# Mutating a nanobody against a bacterial HxlR-family transcriptional regulator

The target, an HxlR-family transcriptional regulator: MAAKHQDEIRKPTAEITAGCAMGGLLEMLTRPWTLHILWLLSHNGAMRFGALRRAAEGISARILTLRLRTLEEKGFVSRTVKPTNPPEVTYAPTKRMAEMDGFMAQLHALSDKWKREDIGKYLHAADPIPATQPHSEEHDAAA

The starting nanobody, numbered sequentially along its chain: DVQLQASGGGSVQAGGSLRLSCVASQNIDSFDSMGWYRQVPGSQRERVALIWEDNPLYAGSVEGRFTISRDNAKNSIYLQMNNLKPEDSAVYYCRAQDDDEYWGQGTQVTVSS

Folding the sequences together gives this model.
Amino acid sequence: MAAKHQDEIRKPTAEITAGCAMGGLLEMLTRPWTLHILWLLSHNGAMRFGALRRAAEGISARILTLRLRTLEEKGFVSRTVKPTNPPEVTYAPTKRMAEMDGFMAQLHALSDKWKREDIGKYLHAADPIPATQPHSEEHDAAA
Amino acid sequence: DVQLQASGGGSVQAGGSLRLSCVASQNIDSFDSMGWYRQVPGSQRERVALIWEDNPLYAGSVEGRFTISRDNAKNSIYLQMNNLKPEDSAVYYCRAQDDDEYWGQGTQVTVSS
Repeated sequence: MAAKHQDEIRKPTAEITAGCAMGGLLEMLTRPWTLHILWLLSHNGAMRFGALRRAAEGISARILTLRLRTLEEKGFVSRTVKPTNPPEVTYAPTKRMAEMDGFMAQLHALSDKWKREDIGKYLHAADPIPATQPHSEEHDAAA
Repeated sequence: DVQLQASGGGSVQAGGSLRLSCVASQNIDSFDSMGWYRQVPGSQRERVALIWEDNPLYAGSVEGRFTISRDNAKNSIYLQMNNLKPEDSAVYYCRAQDDDEYWGQGTQVTVSS
């Protein structure tokens, strides 16, 4: 496998290669918790593992570790070990993650639009909404 | 307990500049990250700029115009805001985070056309 394909588009092409570039991105983004973790780091900056796990309420330590490893491998998150006792690991957004700001802003705008339309509900019926709602307590305050 | 004091807001004409300051009551090296957020009435608070160690991160709408920096000796972070636009008008809040999060009181920025 060519190592430079992690830069990361196997081909710089359109719809017929969606399975190569876009498919890989979608596969990553749709794994449970991935977008939530990206949102937390984008909104808060560098976070130690414990704080990140608490903010991603309901995630197991194992799943958080797996998601962060993938995000680091894909260049969205950087990992730093602080020389404390015991050592403390922090995760921070990268420039690549910041390039997602436009995407996240458009999604946020749609969420606000739909909230206004649904009055009292963010999604109509709100029925089979997955486990942890995208509603994140503190970063919902536009903090 | 951690205290954050934000200051430096004010009124300017479009194209003008302002510098915000946030002083922490403790050594800022103890925080994982600090940053500036802003809010207009009726909207959610939005991230403007973050800094951890010497790594800044900016919202796309302010990149190239705003600069965040930190001064550990003064336990402070700053936001230099250049080429201000009316849409930059908001209350600006300083934030710091370790295991908990801490917010300063807001400072109003008003940019008139």

All structures and binding effects here are computed rather than measured, and they may be mistaken.

## S to W at position 30

Problem: In the starting nanobody, our first baseline, S30 of CDR1 only grazes the target's R48. What does a tryptophan do here?

Solution: Predicted affinity falls sharply, and the mutant cannot be placed on the target with confidence. Serine's faint contact does not explain so large a loss, though the loop may lack room for a bulky ring. The baseline keeps S30.

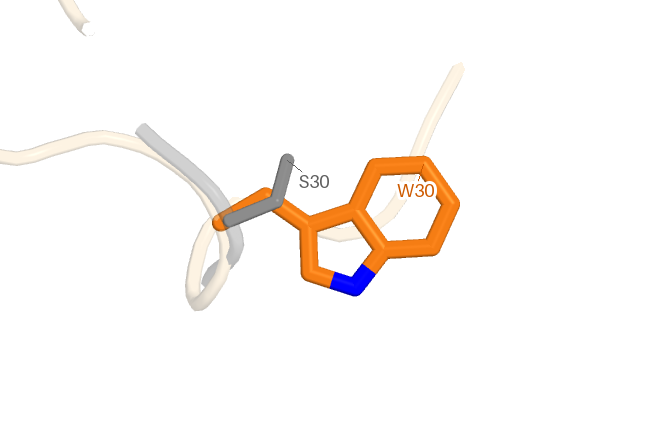
The mutation S to W at position 30, with the old side chain in gray and the new in orange; target residues, blue in the close-ups, are too distant to appear here. Here and below, any dashes link polar atoms that lie close in one sampled model; the text counts only contacts that most of the models share.

## R to D at position 95

Problem: What follows from reversing the charge at this CDR3 position?

Solution: The mutation is expected to hurt badly. R95 hydrogen-bonds to the target's N44 and lies against it, whereas the mutant has no reliable binding arrangement. Aspartate is much shorter and cannot donate hydrogen bonds as arginine does, so it probably cannot sustain that contact. R95 stays.

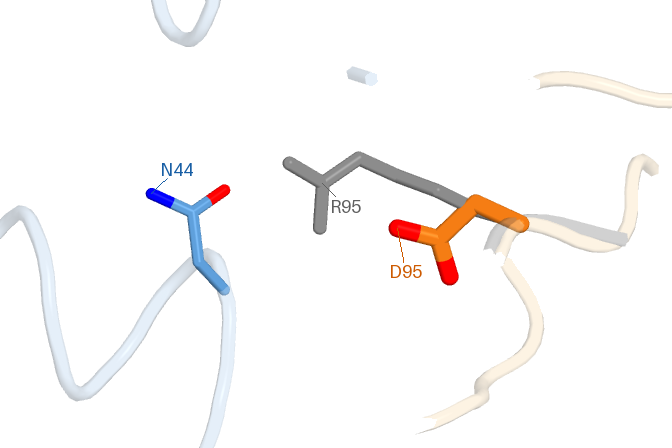
R to D at position 95, overlaid on the baseline pose beside the target's N44.

## S to E at position 33

Problem: How does the binder respond to a longer, acidic side chain at this CDR1 position?

Solution: Predicted affinity decreases steeply. S33 nestles against the target's G45 and A46 and hydrogen-bonds to the backbone of N44 and A46. With glutamate, no convincing complex emerges, suggesting that a long, charged group fits poorly so near the target's main chain. The mutation is dropped.

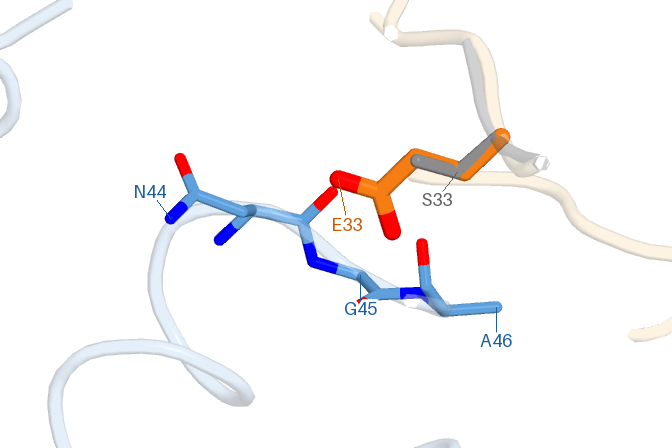
S to E at position 33, overlaid on the baseline pose with the target's N44, G45 and A46.

## L to Y at position 50

Problem: L50 of CDR2 rests against the target's N44 and G45. What happens when it becomes aromatic?

Solution: The mutation is computed to be strongly unfavorable. The binder's placement becomes uncertain, so no new contacts can be trusted. A plausible reading is that this spot accommodates leucine but not a longer, rigid ring. The baseline retains L50.

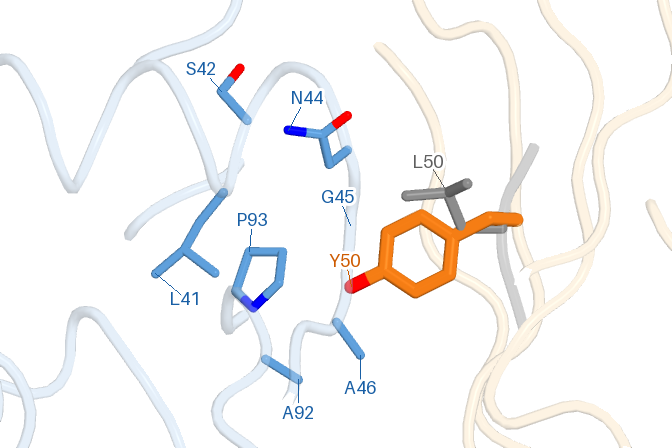
L to Y at position 50, among target residues including N44, G45, A46 and P93.

## S to Y at position 33 and L to M at position 50

Problem: What comes of pairing a ring at position 33 with a flexible chain at position 50?

Solution: The pair is predicted to diminish binding greatly. Both original residues touch the target's N44 to A46 stretch, and the mutant finds no dependable pose. Crowding by tyrosine would agree with the glutamate result, but neither mutation is tested alone, so the blame cannot be assigned. Neither is kept.

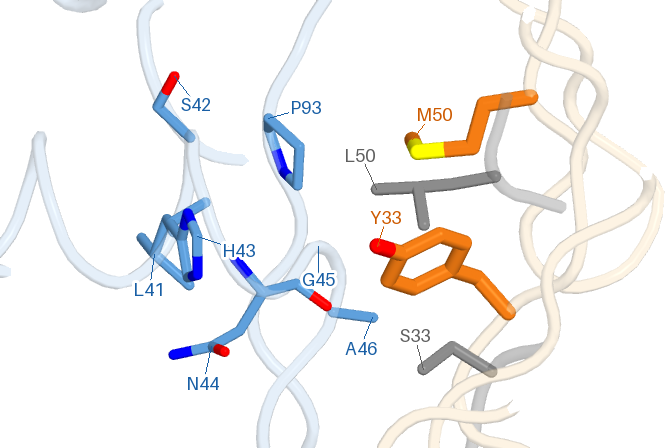
S to Y at position 33 and L to M at position 50, near the target's L41 to A46 stretch and P93.

## Q to L at position 97

Problem: What is the effect of exchanging a polar amide in CDR3 for a branched hydrocarbon?

Solution: Predicted affinity rises. Glutamine and leucine both lean on the target's M47, so the partner stays the same while the chemistry changes. Methionine is nonpolar, and leucine probably matches it better, with no amide to pull away from water. L97 enters the baseline.

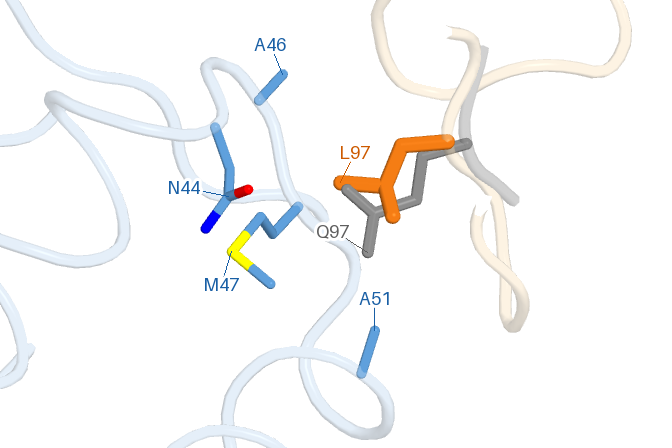
Q to L at position 97, with the target's N44, A46, M47 and A51.

## D to M at position 99

Problem: D99 of CDR3 forms salt bridges with the target's R48 and R54. How does an uncharged methionine compare?

Solution: The mutation is predicted to boost binding. M99 lies along the target's R48, G50 and A51, and its backbone hydrogen-bonds to R54. The binder's neighboring D100 takes over the salt bridge to R54, while its L57 loses contact with the target's P93. Added nonpolar contact, with one charge pair replaced, apparently outweighs the losses. M99 is carried forward with L97.

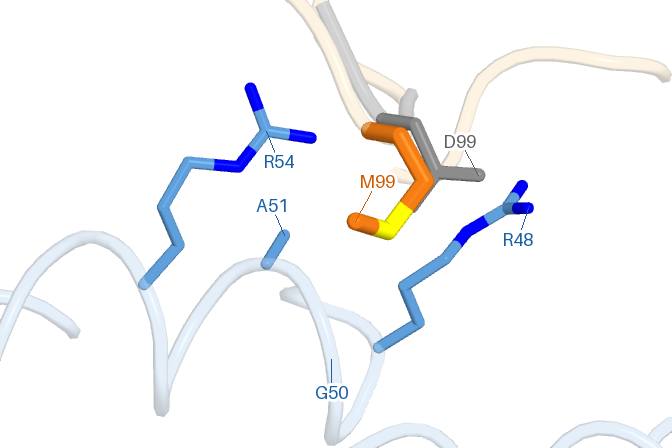
D to M at position 99, with the target's R48, G50, A51 and R54.

## M to W at position 99

Problem: What does a broader hydrophobic side chain do on the same patch?

Solution: Predicted affinity decreases. W99 keeps methionine's contacts and also presses against the target's R54, and the binder's L57 now meets the target's S42. These contacts do not explain the decline, although flexible methionine may follow the surface better than a rigid ring. M99 remains.

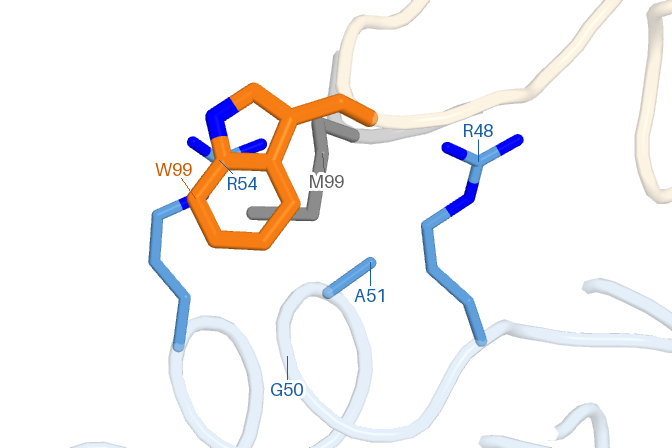
M to W at position 99, beside the target's R48, G50, A51 and R54.

## D to N at position 29 and M to L at position 99

Problem: How does the baseline fare with one charge removed from CDR1 and a branched side chain at position 99?

Solution: Together the mutations are expected to hurt. L99 has the same partners as methionine, while N29 gives up a marginal contact with the target's K82. The binder's L57 regains the target's P93, but its D32 now sits near the target's E88, a like charge. Either altered electrostatics or leucine's shape could be responsible, and this mutant cannot separate them. Both mutations are discarded.

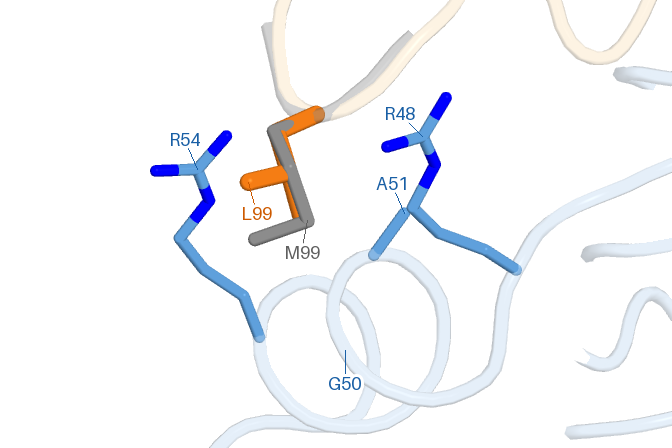
M to L at position 99, with the target's R48, G50, A51 and R54.

## L to Y at position 97

Problem: In the current baseline, L97 touches the target's N44 and M47. What does tyrosine make of this site?

Solution: Predicted affinity falls a long way. Y97 still reaches M47 but leaves N44, and the binder shifts. Its D32 loses contact with the target's M47 and the hydrogen bond to the R48 backbone, and its S33 comes away from G45. New contacts, including a salt bridge from the binder's E63 to the target's K95, do not compensate. The ring seems too large to fit without displacing CDR1, so L97 stays.

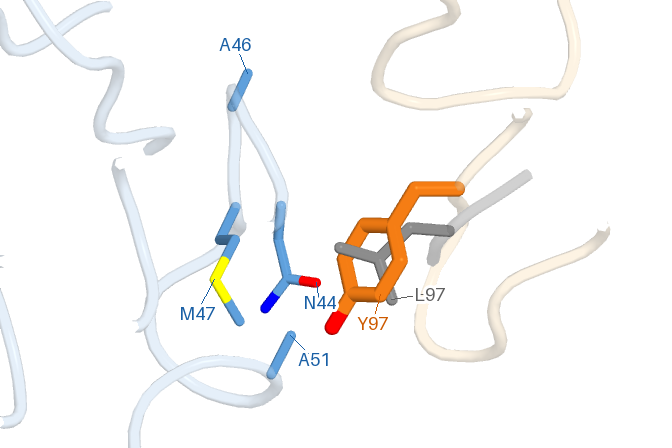
L to Y at position 97, near the target's N44, A46, M47 and A51.

## S to T at position 33 and M to V at position 34

Problem: What happens when two adjacent CDR1 residues both become beta-branched?

Solution: Predicted affinity increases. T33 keeps the hydrogen bond to the target's A46 backbone but lacks serine's other contacts, and the binder's D32 no longer rests on the target's M47. Position 34 has no lasting contact with the target before or after. The contacts therefore do not explain the gain. Branching may steady the loop, but neither mutation can be credited alone. Both join the baseline.

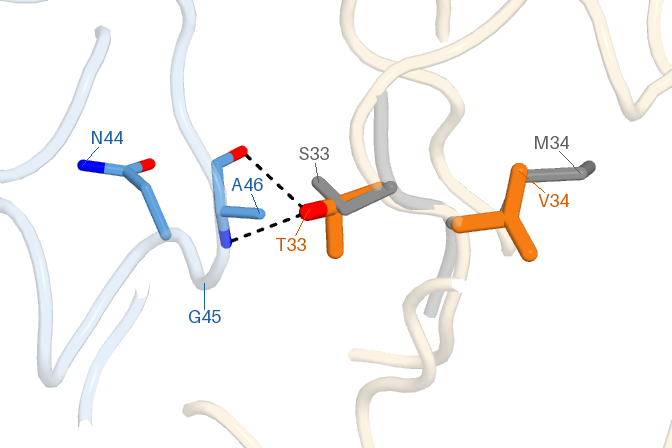
S to T at position 33 and M to V at position 34, with the previous binder overlaid on the new pose by the target's N44, G45 and A46.

## D to A at position 54

Problem: Does trimming this acidic CDR2 side chain to a methyl group matter?

Solution: Predicted affinity is about the same. Neither aspartate nor alanine engages the target steadily, which likely explains the indifference. The baseline keeps D54.

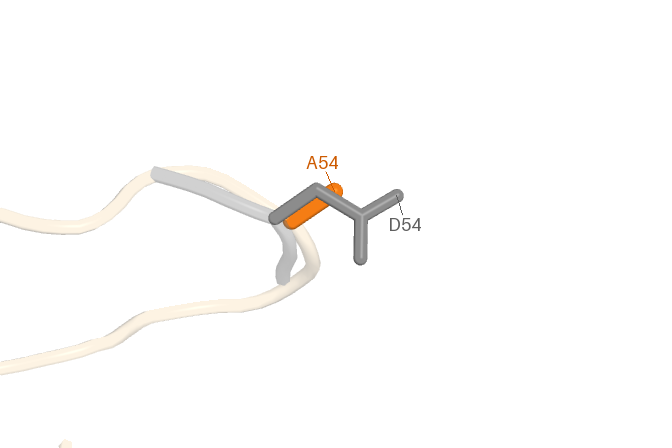
D to A at position 54, with no target residue near enough to show.

## D to H at position 32

Problem: What results from replacing this CDR1 carboxylate with an imidazole ring?

Solution: The mutation is computed to be unfavorable. D32 forms salt bridges with the target's R48 and K82 and hydrogen-bonds to the R48 backbone, whereas H32 merely rests against R48. The binder's D98 picks up a salt bridge to R48, but its L97 loses the target's M47. A mostly neutral histidine appears to be a poor substitute between two positive charges. D32 is retained.

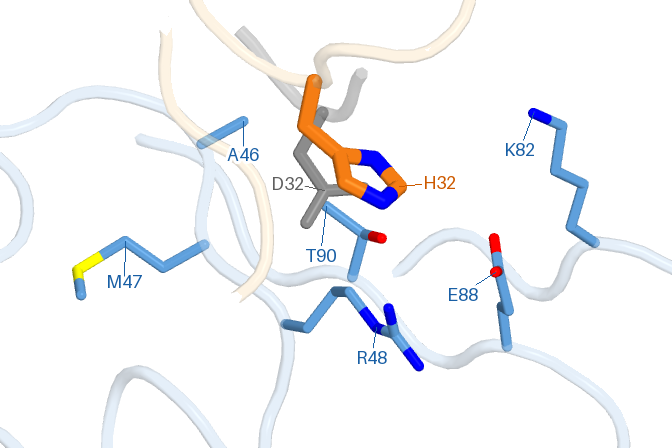
D to H at position 32, among target residues including M47, R48 and K82.

## E to Q at position 53

Problem: What if this CDR2 residue keeps its size but loses its charge?

Solution: Binding is predicted to be essentially unchanged. E53 only brushes the target's T80, and Q53 makes no persistent contact, so the charge seems to contribute little. The mutation is not adopted.

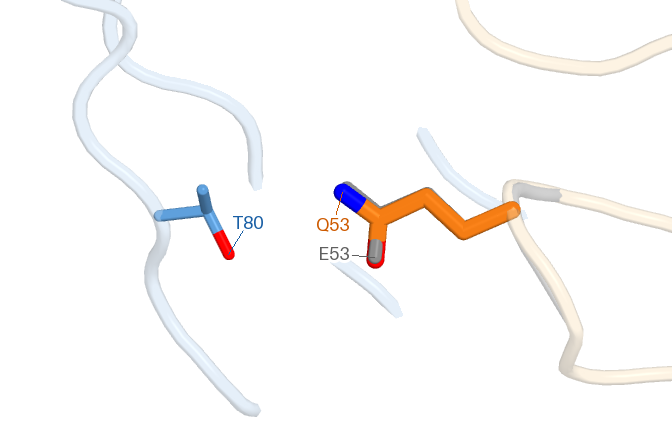
E to Q at position 53, with the target's T80.

## S to D at position 30

Problem: How does a negative charge fare at this CDR1 position, near the target's R48?

Solution: Predicted affinity holds roughly level. Like serine, aspartate hardly reaches R48, and no salt bridge forms. Set beside the tryptophan mutant, this suggests that the position tolerates small side chains without profiting from the charge. S30 stays.

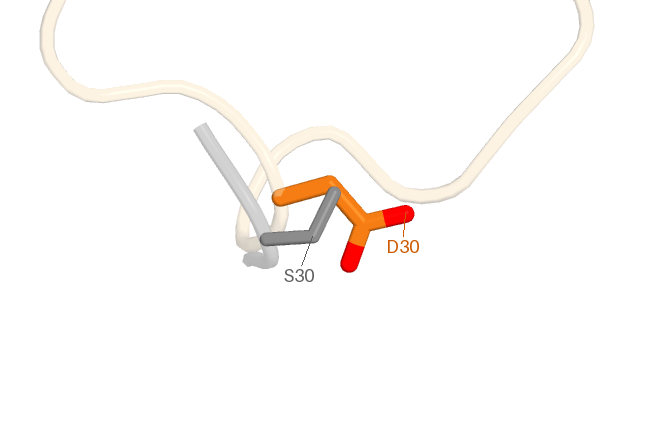
S to D at position 30, with no target residue within drawing range.

## D to G at position 32

Problem: What happens when this CDR1 side chain is removed altogether?

Solution: The mutation is predicted to diminish binding. G32 has no stable contact with the target, so its links to R48 and K82 disappear, and the pose moves. The binder's D98 again pairs with the target's R48 without making up the loss. Together with the histidine mutant, this points to the carboxylate as the useful feature. The baseline is unchanged.

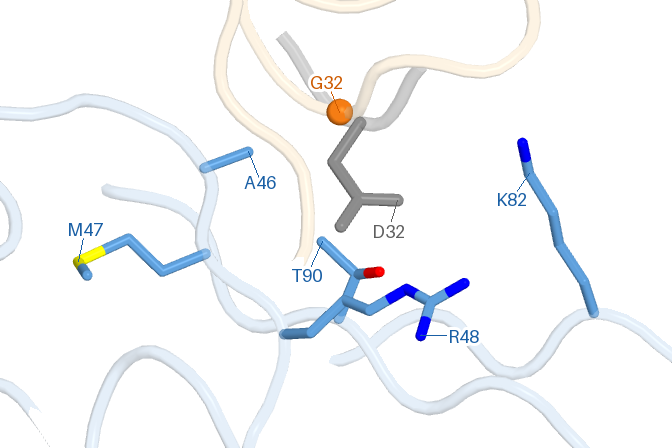
D to G at position 32, with the target's A46, M47, R48, K82 and T90.

## The final design and what the target favors

The best design carries four mutations: S to T at position 33, M to V at position 34, Q to L at position 97 and D to M at position 99. Its predicted affinity is far above that of the starting nanobody, and its interface is modelled with confidence.

Final sequence: DVQLQASGGGSVQAGGSLRLSCVASQNIDSFDTVGWYRQVPGSQRERVALIWEDNPLYAGSVEGRFTISRDNAKNSIYLQMNNLKPEDSAVYYCRALDMDEYWGQGTQVTVSS

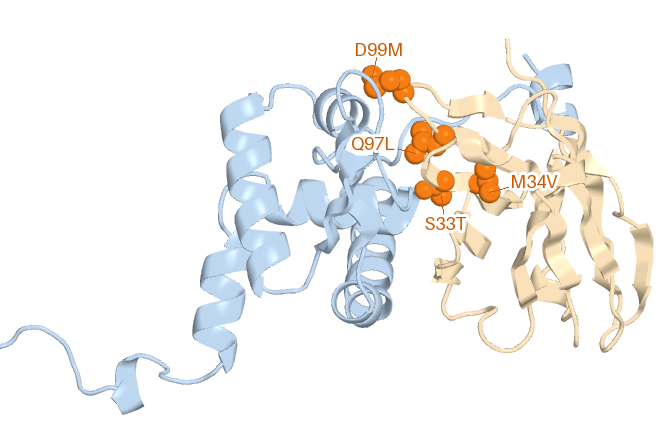
The whole final complex, with the target in pale blue, the binder in pale orange and the side chains that differ from the start as orange spheres.

The predictions favor a close fit around the target's N44 to A46 stretch. That means a small hydroxyl-bearing residue at binder position 33, best seen as T33 paired with V34, along with leucine at 50 and arginine at 95. The binder's Y37 and R47 hydrogen-bond to the adjoining target backbone, R47 pairs with the target's D101, and W52 covers the target's G45, A46, A92 and P93. These three binder residues are never mutated, so their importance is inferred from contacts alone.

Around the target's M47 to R54 stretch, the predictions favor nonpolar side chains flanked by acidic ones. Leucine at binder position 97 suits M47, and methionine at 99 suits R48, G50 and A51. On either side, the binder's D32 pairs with R48 and K82, and its D100 with R54.

The predictions argue against aromatic bulk at binder positions 30, 50, 97 and 99, against large side chains at 33, and against removing the charge at 32 or reversing it at 95. They offer little reward for the charge changes tried at peripheral positions 30, 53 and 54.